Substitutions in an antibody Fv modelled against a Thalassospira DUF1801 protein

The target, a DUF1801 domain-containing protein from Thalassospira: MEVRGWIFELAATDPAIGKITETLKWGEPAWLTPSRSGTTIRADWKSKTAGQIAIYVNCQTDLIDRVRSHFEGILQCEGNRAIILPLDRPLPEGPVKTVLGWALTYHHDKRKR

The starting heavy (HC) and light (LC) variable domains, each numbered sequentially: VH: QVQLVQSGAEVKKPGASVKVSCKASGYNIDDYAISWVRQAPGQGLEWMGVITDSGNKLYAQKLQGRVTMTTDTSTSTAYMELRSLRSDDTAVYYCARDDELGMDVWGQGTTVTVSS VL: DIQMTQSPSSLSASVGDRVTITCRASEDIIYLLSWYQQKPGKAPKLLIYAIDYLQTGVPSRFSGSGSGTDFTLTISSLQPEDFATYYCQQLLETSTFGQGTKLEIK

This is the structural model for those sequences.
């Protein structure tokens, strides 16, 4: 719920992101940018029974490396595609929205170079 | 080197089962999904299903109830089992690494022949 | 189920020719469209993902275009090694391949 809300809020405030298409990818919620501004965000809600949810980004991006660099000690990562969000505490809105924003503008930001 | 190596060819009778293995190397199998695709002789590619990096399984409707896809992270190996085999299941079976945008690494294929 | 229809089913061409292959989806697949090359007896090889991004190691004579439901693979100047069968694939929720386009030497 909160993650979905933040994705749409980010899209509403940044014209580079544009429209968000919400769909199911392999039975899991996924958010795409038809403008091709960002990379796909996918969420794993089945981890709720284990006390967590996961946010997945494309493993061929540098996004997880960037999260590790900027949010050491704040956001937990697994492998090269997952951010783990424990449900035993409030989701850290600032850091999570920052990472979602990076994903939603990933290709747009690469083109500015 | 990123590689998927599949088990060898199989000859089966109708009604039997086959289990094809797909061993991954050169990357973390937990970062990608594994899709399974088959190709009957002289035919095109048919998507069979996927086992995702989060552990979800999604099968083509045609195969629902007859197919099981699993992974063993400790051996970096994916498996596809097809049960109640019929002659029209004769095909080459491929595993492929799937990053949600494409299947960028494929196994060499496993020929399964179903004949009486 | 999303249907993927390729045109043509087969095509004869000469080395140096420019070739286009089209793929139509029965529903809007956004940009989740990939192209594969397959030679006899071999596994398919990914050429293009997300409509127009070239896979690493694929020659620049291959390109993709399109949007929504209509997509095109172009080979700008055919080489001898390009004679193969080509498949499009949609990757929205489940996956579906086109029926294939066989490219033969004229």
């Amino acid at each position: 719920m909160e993650v979905r809300g933040w994705i749409f809020e980010l899209a509403a405030t940044d014209p580079a992101i544009g429209k968000i298409t919400e769909t199911l990818k392999w039975g899991e919620p996924a958010w795409l940018t038809p403008s091709r501004s960002g990379t796909t965000i996918r969420a794993d809600w089945k981890s709720k029974t284990a006390g967590q949810i996961a946010i997945y980004v494309n493993c061929q991006t540098d996004l997880i490396d960037r999260v590790r660099s900027h949010f050491e000690g704040i956001l937990q990562c697994e492998g090269n595609r997952a951010i783990i969000l424990p449900l035993d505490r409030p989701l850290p809105e600032g850091p999570v929205k920052t990472v979602l924003g990076w994903a939603l503008t990933y290709h747009h930001d690469k083109r500015k170079r | 080197q990123v590689q998927l190596v599949q088990s060898g060819a199989e000859v089966k009778k109708p009604g039997a089962s086959v289990k094809v293995s797909c061993k991954a190397s050169g990357y973390n199998i937990d970062d990608y999904a594994i899709s399974w695709v088959r190709q009957a002789p002289g035919q095109g590619l048919e998507w069979m299903g996927v086992i995702t990096d989060s552990g979800n399984k999604l099968y083509a409707q045609k195969l629902q109830g007859r197919v099981t896809m699993t992974t063993d992270t400790s051996t970096s190996t994916a498996y596809m089992e097809l049960r109640s085999l019929r002659s029209d299941d004769t095909a080459v079976y491929y595993c492929a690494r799937d990053d949600e945008l494409g299947m960028d690494v494929w196994g060499q294929g496993t020929t399964v022949t179903v004949s009486s | 189920d999303i249907q993927m229809t390729q045109s043509p089913s087969s095509l004869s061409a000469s080395v140096g020719d420019r070739v286009t292959i089209t793929c139509r989806a029965s529903e809007d697949i956004i940009y989740l469209l990939s192209w594969y090359q397959q030679k006899p007896g071999k596994a398919p090889k990914l050429l293009i993902y997300a409509i127009d991004y070239l896979q690493t190691g694929v020659p620049s004579r291959f390109s993709g275009s399109g949007s929504g439901t209509d997509f095109t693979l172009t080979i700008s100047s055919l080489q001898p090694e390009d004679f193969a069968t080509y498949y499009c694939q949609q990757l929205l929720e489940t996956s579906t391949f086109g029926q294939g386009t066989k490219l033969e030497i004229k």

Every structure and binding outcome described here is a computational prediction, not a measurement.

1. The first step makes HC D53T, replacing an aspartate that forms salt bridges with target Arg42 and Arg81 and packs against the latter. With this substitution, the binder's predicted hold on the target loosens. The variant cannot be placed reliably, but a neutral threonine presumably serves these arginines less well than a carboxylate. The starting design remains the parent sequence.

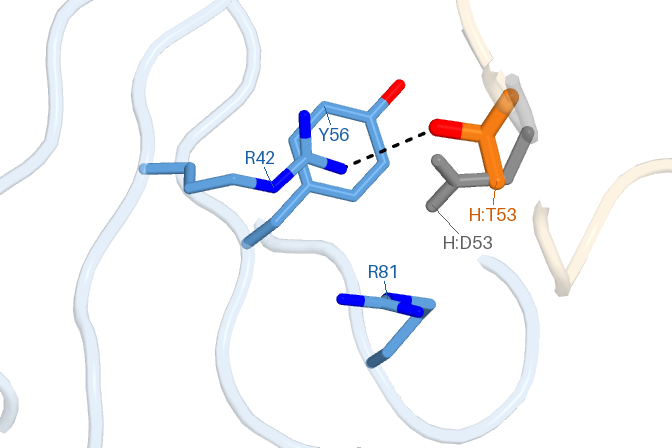
HC D53T beside target Arg42, Tyr56 and Arg81, with the old side chain gray, the new one orange and target residues blue. Throughout, dashed lines are the polar contacts of just the one model drawn; a bond that most other predictions lack is treated as absent in the text.

2. Next comes HC L101F + LC D52Q + LC E93V. HC Leu101 grazes target Asn58, LC Asp52 pairs with target Arg36, and LC Glu93 hydrogen-bonds to target Thr23 and rests on Leu24. On assessment, the modelled variant falls far short of the parent sequence and is dropped. Its binding geometry is uncertain. Losing the charge opposite Arg36 may contribute, although no substitution is isolated.

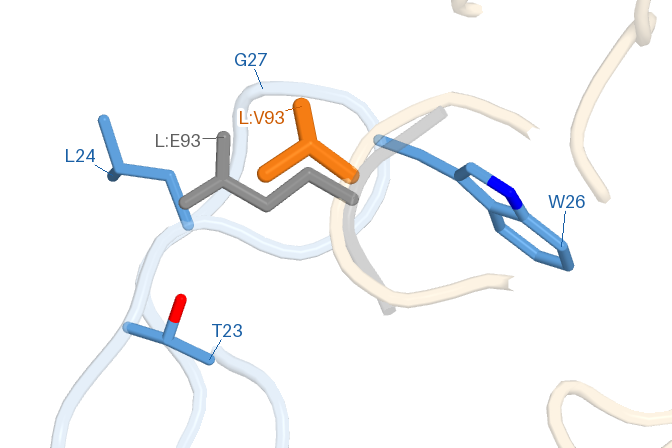
LC E93V with target Thr23, Leu24, Trp26 and Gly27.

3. HC Y32H + HC D104L alters the tyrosine lying against target Cys59 and Gln60 and the aspartate hydrogen-bonded to Gln60. One would expect this variant to bind more weakly than the parent sequence, which is retained. No dependable complex emerges. Histidine offers a smaller ring and leucine cannot hydrogen-bond through its side chain, so either could weaken the grip on Gln60.

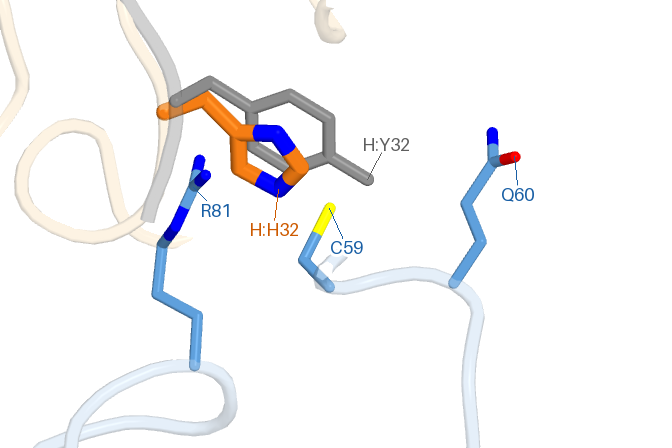
HC Y32H with target Cys59, Gln60 and Arg81.

4. HC D31I + LC D52L + LC E93S removes three acids. HC Asp31 packs on target Asn80 and hydrogen-bonds to its backbone, while its own backbone bonds to Arg81. The LC residues engage target Arg36, Thr23 and Leu24 as before. If these substitutions are made, predicted binding drops sharply, so they are discarded. The pose is unresolved. As in step 2, LC Asp52 is lost, which makes its salt bridge a suspect without establishing the cause.

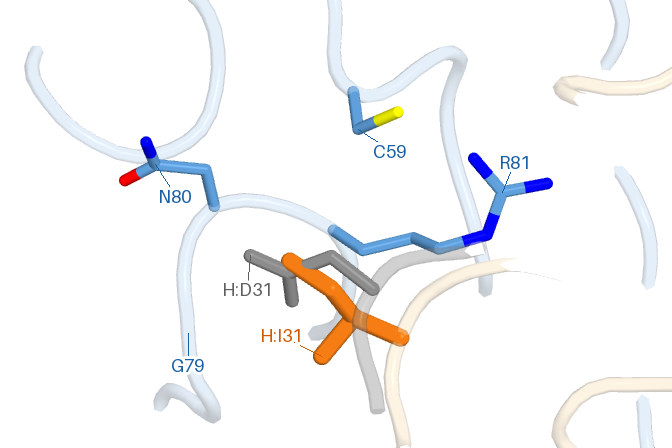
HC D31I with target Cys59, Gly79, Asn80 and Arg81.

5. LC L92F + LC E93K changes a leucine that skims target Thr23, Leu24 and Lys25 and reverses the charge of its neighbour, the partner of Thr23 and Leu24. The predicted hold is essentially unchanged, and the parent sequence stands. LC Phe92 packs on target Thr21 and Thr23, while LC Lys93 only brushes Trp26. LC Ile30 loses target Thr21, and LC Tyr31 loses Pro34. Gains may offset losses here, and LC Glu93 appears replaceable.

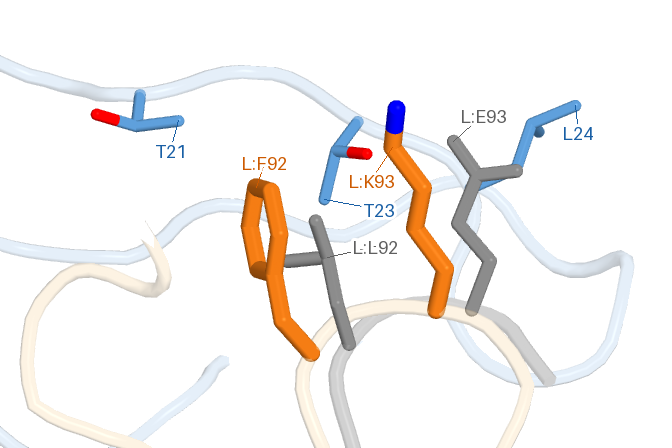
LC L92F + LC E93K with target Thr21, Thr23 and Leu24.

6. In HC A33V + HC N56M, the original alanine sits against target Trp26. The asparagine lies on target Glu28 and hydrogen-bonds to Glu28, Lys46 and the Trp26 backbone. The variant underperforms the parent sequence in the prediction and is set aside. Without a trustworthy structure, two explanations remain open: methionine cannot reproduce the amide's hydrogen bonds, and valine may crowd the tryptophan.

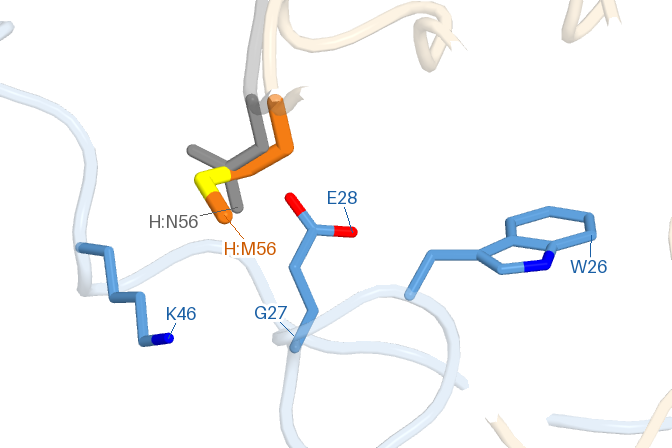
HC N56M with target Trp26, Gly27, Glu28 and Lys46.

7. HC D99Y + LC E93G replaces an aspartate that hydrogen-bonds to target Gln60 and, through its backbone, to Asn58, along with the glutamate at target Thr23 and Leu24. The variant is expected to bind about as tightly as the parent sequence, which is kept. HC Tyr99 preserves the backbone bond and packs on Gln60, which gains a hydrogen bond from HC Tyr32. LC Gly93 makes no lasting contact. Neither acid seems essential in this combination.

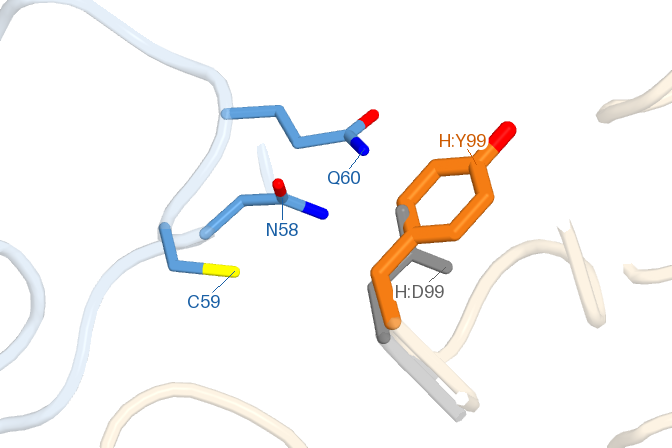
HC D99Y with target Asn58, Cys59 and Gln60.

8. HC V50E puts an acid in place of a valine packed against target Trp26. When this substitution is made, predicted binding goes up, and the variant becomes the parent sequence. HC Glu50 still lies on Trp26 and adds a salt bridge to target Lys25, the likely source of the gain. Nearby contacts shift: HC Asn56 now packs on Trp26 and HC Ala33 no longer does, while HC Asp53 loses its bridge to target Arg42.

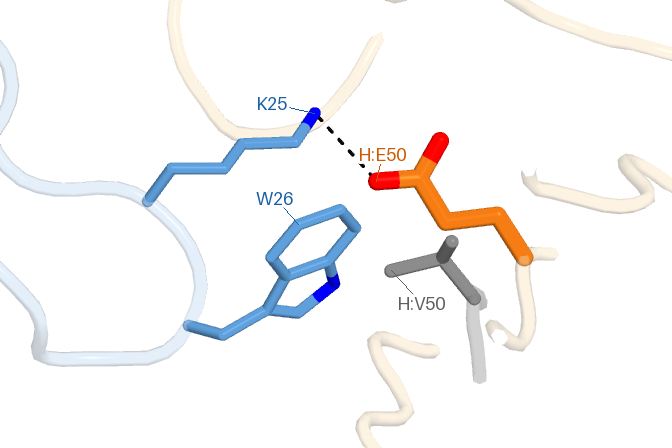
HC V50E with target Lys25 and Trp26.

9. HC D99N neutralizes an aspartate that now hydrogen-bonds to both target Asn58 and Gln60, in addition to its backbone bond with Asn58. The modelled hold loosens greatly, and the substitution is rejected. No credible pose is obtained. The earlier contacts do not explain so large a loss, since tyrosine was tolerated here in step 7; the effect may depend on the surrounding sequence.

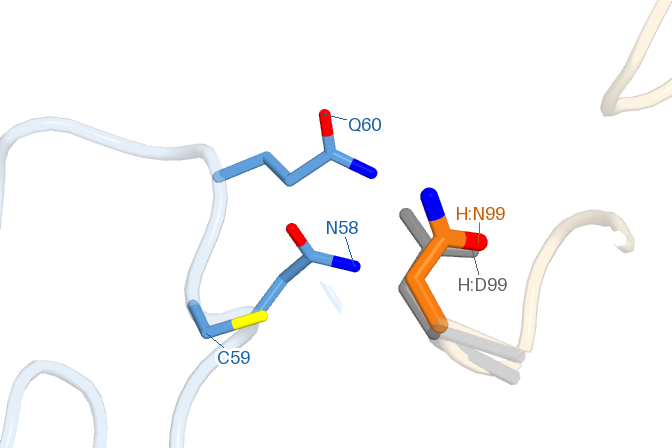
HC D99N, laid onto the parent's pose, with target Asn58, Cys59 and Gln60.

10. HC L58F + LC L91S changes two leucines. In the current parent, the first makes only glancing contact with target Trp26, and the second has no persistent target partner. Assessed together, the substitutions leave predicted binding far below that of the parent sequence, and neither is kept. The complex is poorly defined, and this step alone cannot separate the added bulk of phenylalanine from the smaller size of serine.

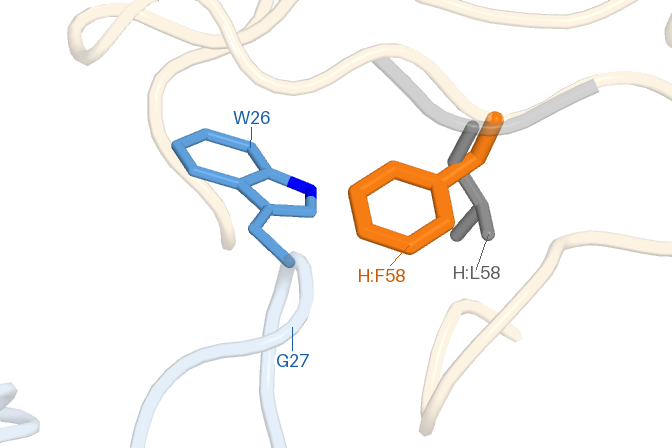
HC L58F with target Trp26 and Gly27.

11. HC L58F is now made alone, again replacing the leucine at the edge of target Trp26. One would expect the variant to bind far more weakly than the parent sequence, which stays in place. Its pose is again undetermined. Phenylalanine thus suffices for a loss like that of step 10, perhaps because a rigid ring does not fit beside the tryptophan. A light contact need not mean spare room.

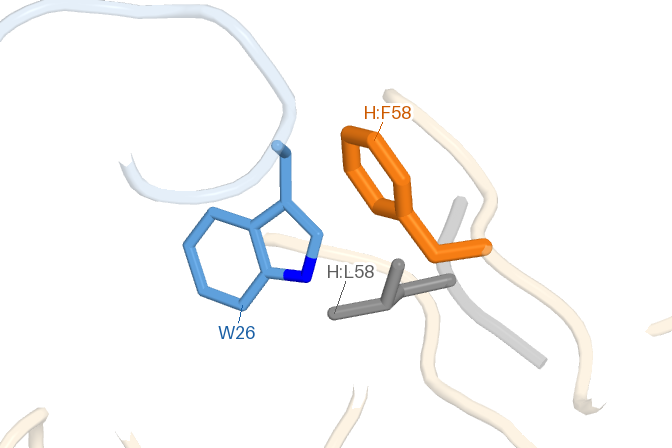
HC L58F with target Trp26.

12. HC I29F + HC D30A changes an isoleucine with no regular target contact and an aspartate whose backbone hydrogen-bonds to target Arg81. Making both substitutions raises predicted binding, and both enter the parent sequence. HC Phe29 remains off the target, HC Ala30 keeps the backbone bond, and HC Leu58 now packs on target Trp26. The contacts explain little of the gain; an indirect effect on the shape of the first HC binding loop is possible.

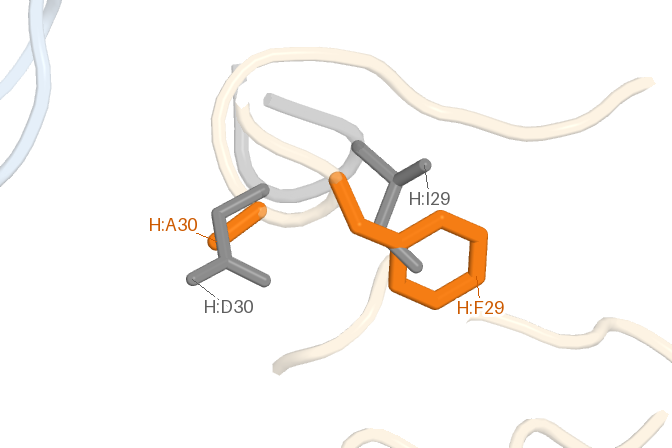
HC I29F + HC D30A, with no target residue near enough to be drawn.

13. The next step is HC T52D + LC Y31H + LC Y53I. HC Thr52 packs on target Trp26, and LC Tyr53 on target His107. LC Tyr31 covers target Leu32, Thr33 and Arg36 and hydrogen-bonds to Thr40. The computed hold loosens, leaving the parent sequence unaltered. HC Asp52 stays on Trp26 and pairs with target Arg81, but HC Glu50 loses a hydrogen bond to Trp26. LC His31 keeps only Leu32 and Arg36, and LC Ile53 scarcely reaches Arg36. These losses may outweigh the new salt bridge.

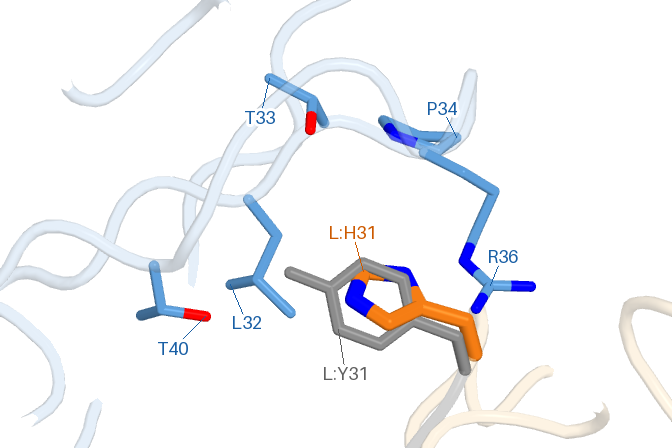
LC Y31H with target Leu32, Thr33, Pro34, Arg36 and Thr40.

14. HC Y32F + LC L91D + LC L92M alters the tyrosine on target Cys59 and Gln60 and two leucines, the first loosely touching target Lys25 and the second Thr23 through Lys25. In the model, the variant performs much like the parent sequence and is not adopted. HC Phe32 preserves the packing, suggesting that the hydroxyl is dispensable here, and LC Met92 stays peripheral. LC Asp91 forms a salt bridge with Lys25, which may add little because HC Glu50 already pairs with that lysine.

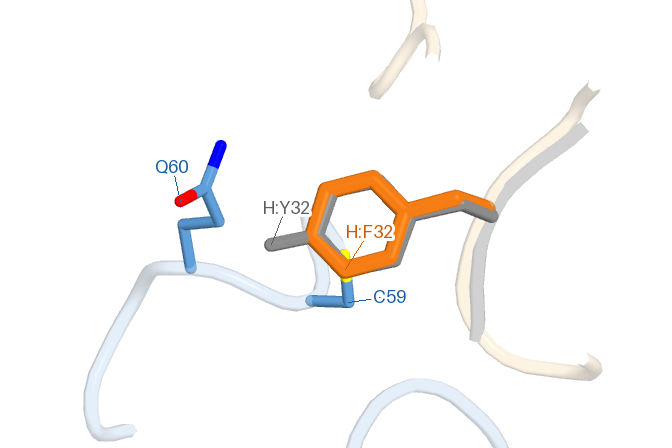
HC Y32F with target Cys59 and Gln60.

15. HC E50V + HC T52A + LC Y53D reverses step 8, removing the glutamate that pairs with target Lys25 and both bonds to and packs on Trp26. It also replaces the threonine on Trp26 and the tyrosine on target His107. This variant is expected to bind more tightly and becomes the parent sequence. HC Val50, Ala52 and Ala33 all pack on Trp26. LC Asp53 forms a salt bridge with target Arg36, and HC Asp53 regains target Arg42, although LC Tyr31 loses its bond to target Thr40. Snug nonpolar packing and the arginine pairings plausibly outweigh the lost lysine bridge, but no single substitution can be credited.

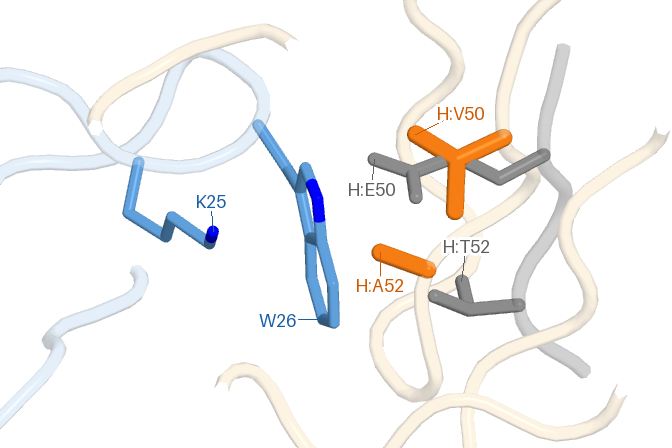
HC E50V + HC T52A with target Lys25 and Trp26.

16. LC D53E + LC E93I lengthens the acid paired with target Arg36 and replaces the glutamate contacting target Thr23 and Leu24. With these substitutions made, predicted binding stays roughly level, and the parent sequence is retained. LC Glu53 maintains the salt bridge, suggesting that either acid will serve. LC Ile93 only grazes Thr23, Leu24 and Trp26, again pointing to a permissive position.

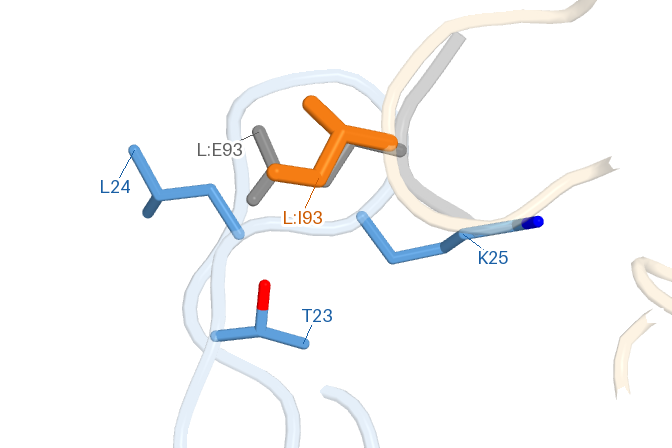
LC E93I with target Thr23, Leu24 and Lys25.

17. LC L92H replaces a leucine in slight contact with target Leu24 and Lys25. The predicted hold is about the same, so the substitution is not carried forward. LC His92 hydrogen-bonds to target Thr23 while LC Glu93 ceases to do so. One partner apparently replaces another without net benefit.

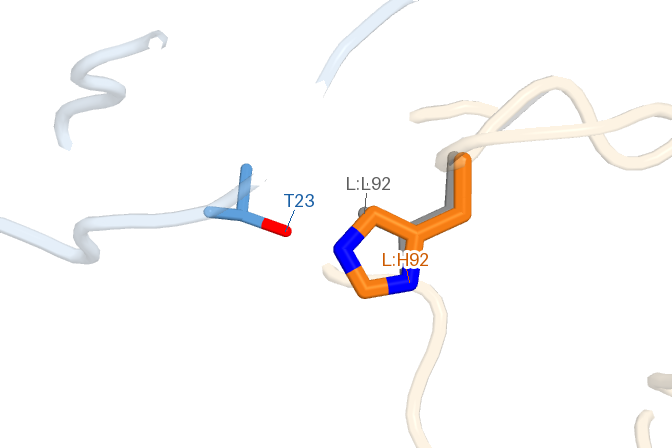
LC L92H with target Thr23.

18. HC D99N + LC L91S changes the aspartate bonded to target Asn58 and Gln60 and a leucine whose backbone now bonds to target Lys25. On assessment, the variant outperforms the parent sequence in predicted binding and replaces it. Both backbone bonds persist. HC Asn99 packs on Gln60 and hydrogen-bonds to it, as does HC Tyr32, while HC Glu100 trades packing on Lys25 for a backbone bond. A closer fit around Gln60 may help. The contrast with step 9 suggests that HC D99N depends on context, whether LC Ser91 or the substitutions adopted in between.

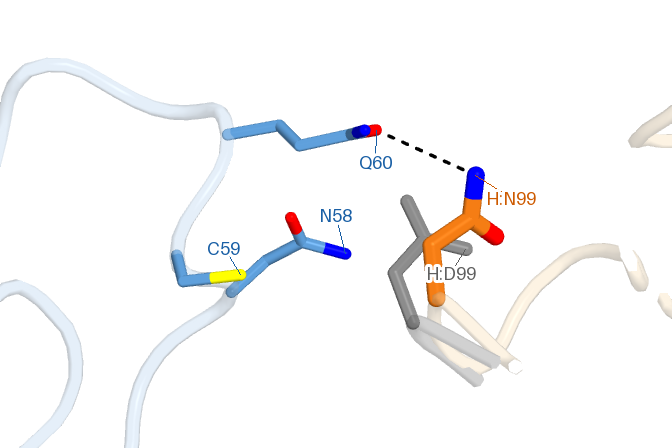
HC D99N with target Asn58, Cys59 and Gln60.

The best design overall is that of step 18, carrying HC I29F + HC D30A + HC T52A + HC D99N + LC Y53D + LC L91S. It is predicted to bind far better than the starting design, with a confidently modelled interface.

Its sequence: VH: QVQLVQSGAEVKKPGASVKVSCKASGYNFADYAISWVRQAPGQGLEWMGVIADSGNKLYAQKLQGRVTMTTDTSTSTAYMELRSLRSDDTAVYYCARDNELGMDVWGQGTTVTVSS VL: DIQMTQSPSSLSASVGDRVTITCRASEDIIYLLSWYQQKPGKAPKLLIYAIDDLQTGVPSRFSGSGSGTDFTLTISSLQPEDFATYYCQQSLETSTFGQGTKLEIK

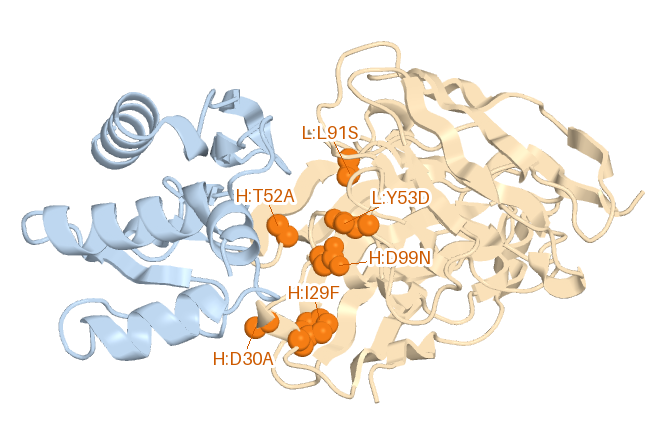
The whole final complex, with the target pale blue, the binder pale orange and side chains that differ from the start as orange spheres.

The predictions favor a binder that surrounds target Trp26 with compact nonpolar side chains: HC Ala33, Val50, Ala52 and Leu58. They also favor acids facing the target's arginines, with HC Asp53 and Glu100 at Arg42, HC Asp31 at Arg81, and LC Asp52 and an acid at LC position 53 at Arg36. Target Gln60 is best served by an aromatic ring at HC position 32 and hydrogen bonds from HC Asn99 and Asp104, while the amide of HC Asn56 ties together target Glu28, Lys46 and the Trp26 backbone. Target Lys25 can be held by backbone bonds from HC Glu100 and LC Ser91, and LC positions 92 and 93 appear to accept varied side chains.

The clearest substitutions to avoid are phenylalanine at HC position 58 and neutral threonine at HC position 53. Replacing LC Asp52, LC Tyr31, HC Asp31, HC Asn56 or HC Asp104 is also disfavored, though only on the evidence of combined substitutions. An added salt bridge does not guarantee stronger predicted binding, and asparagine at HC position 99 is favored only in the company it has in the final design.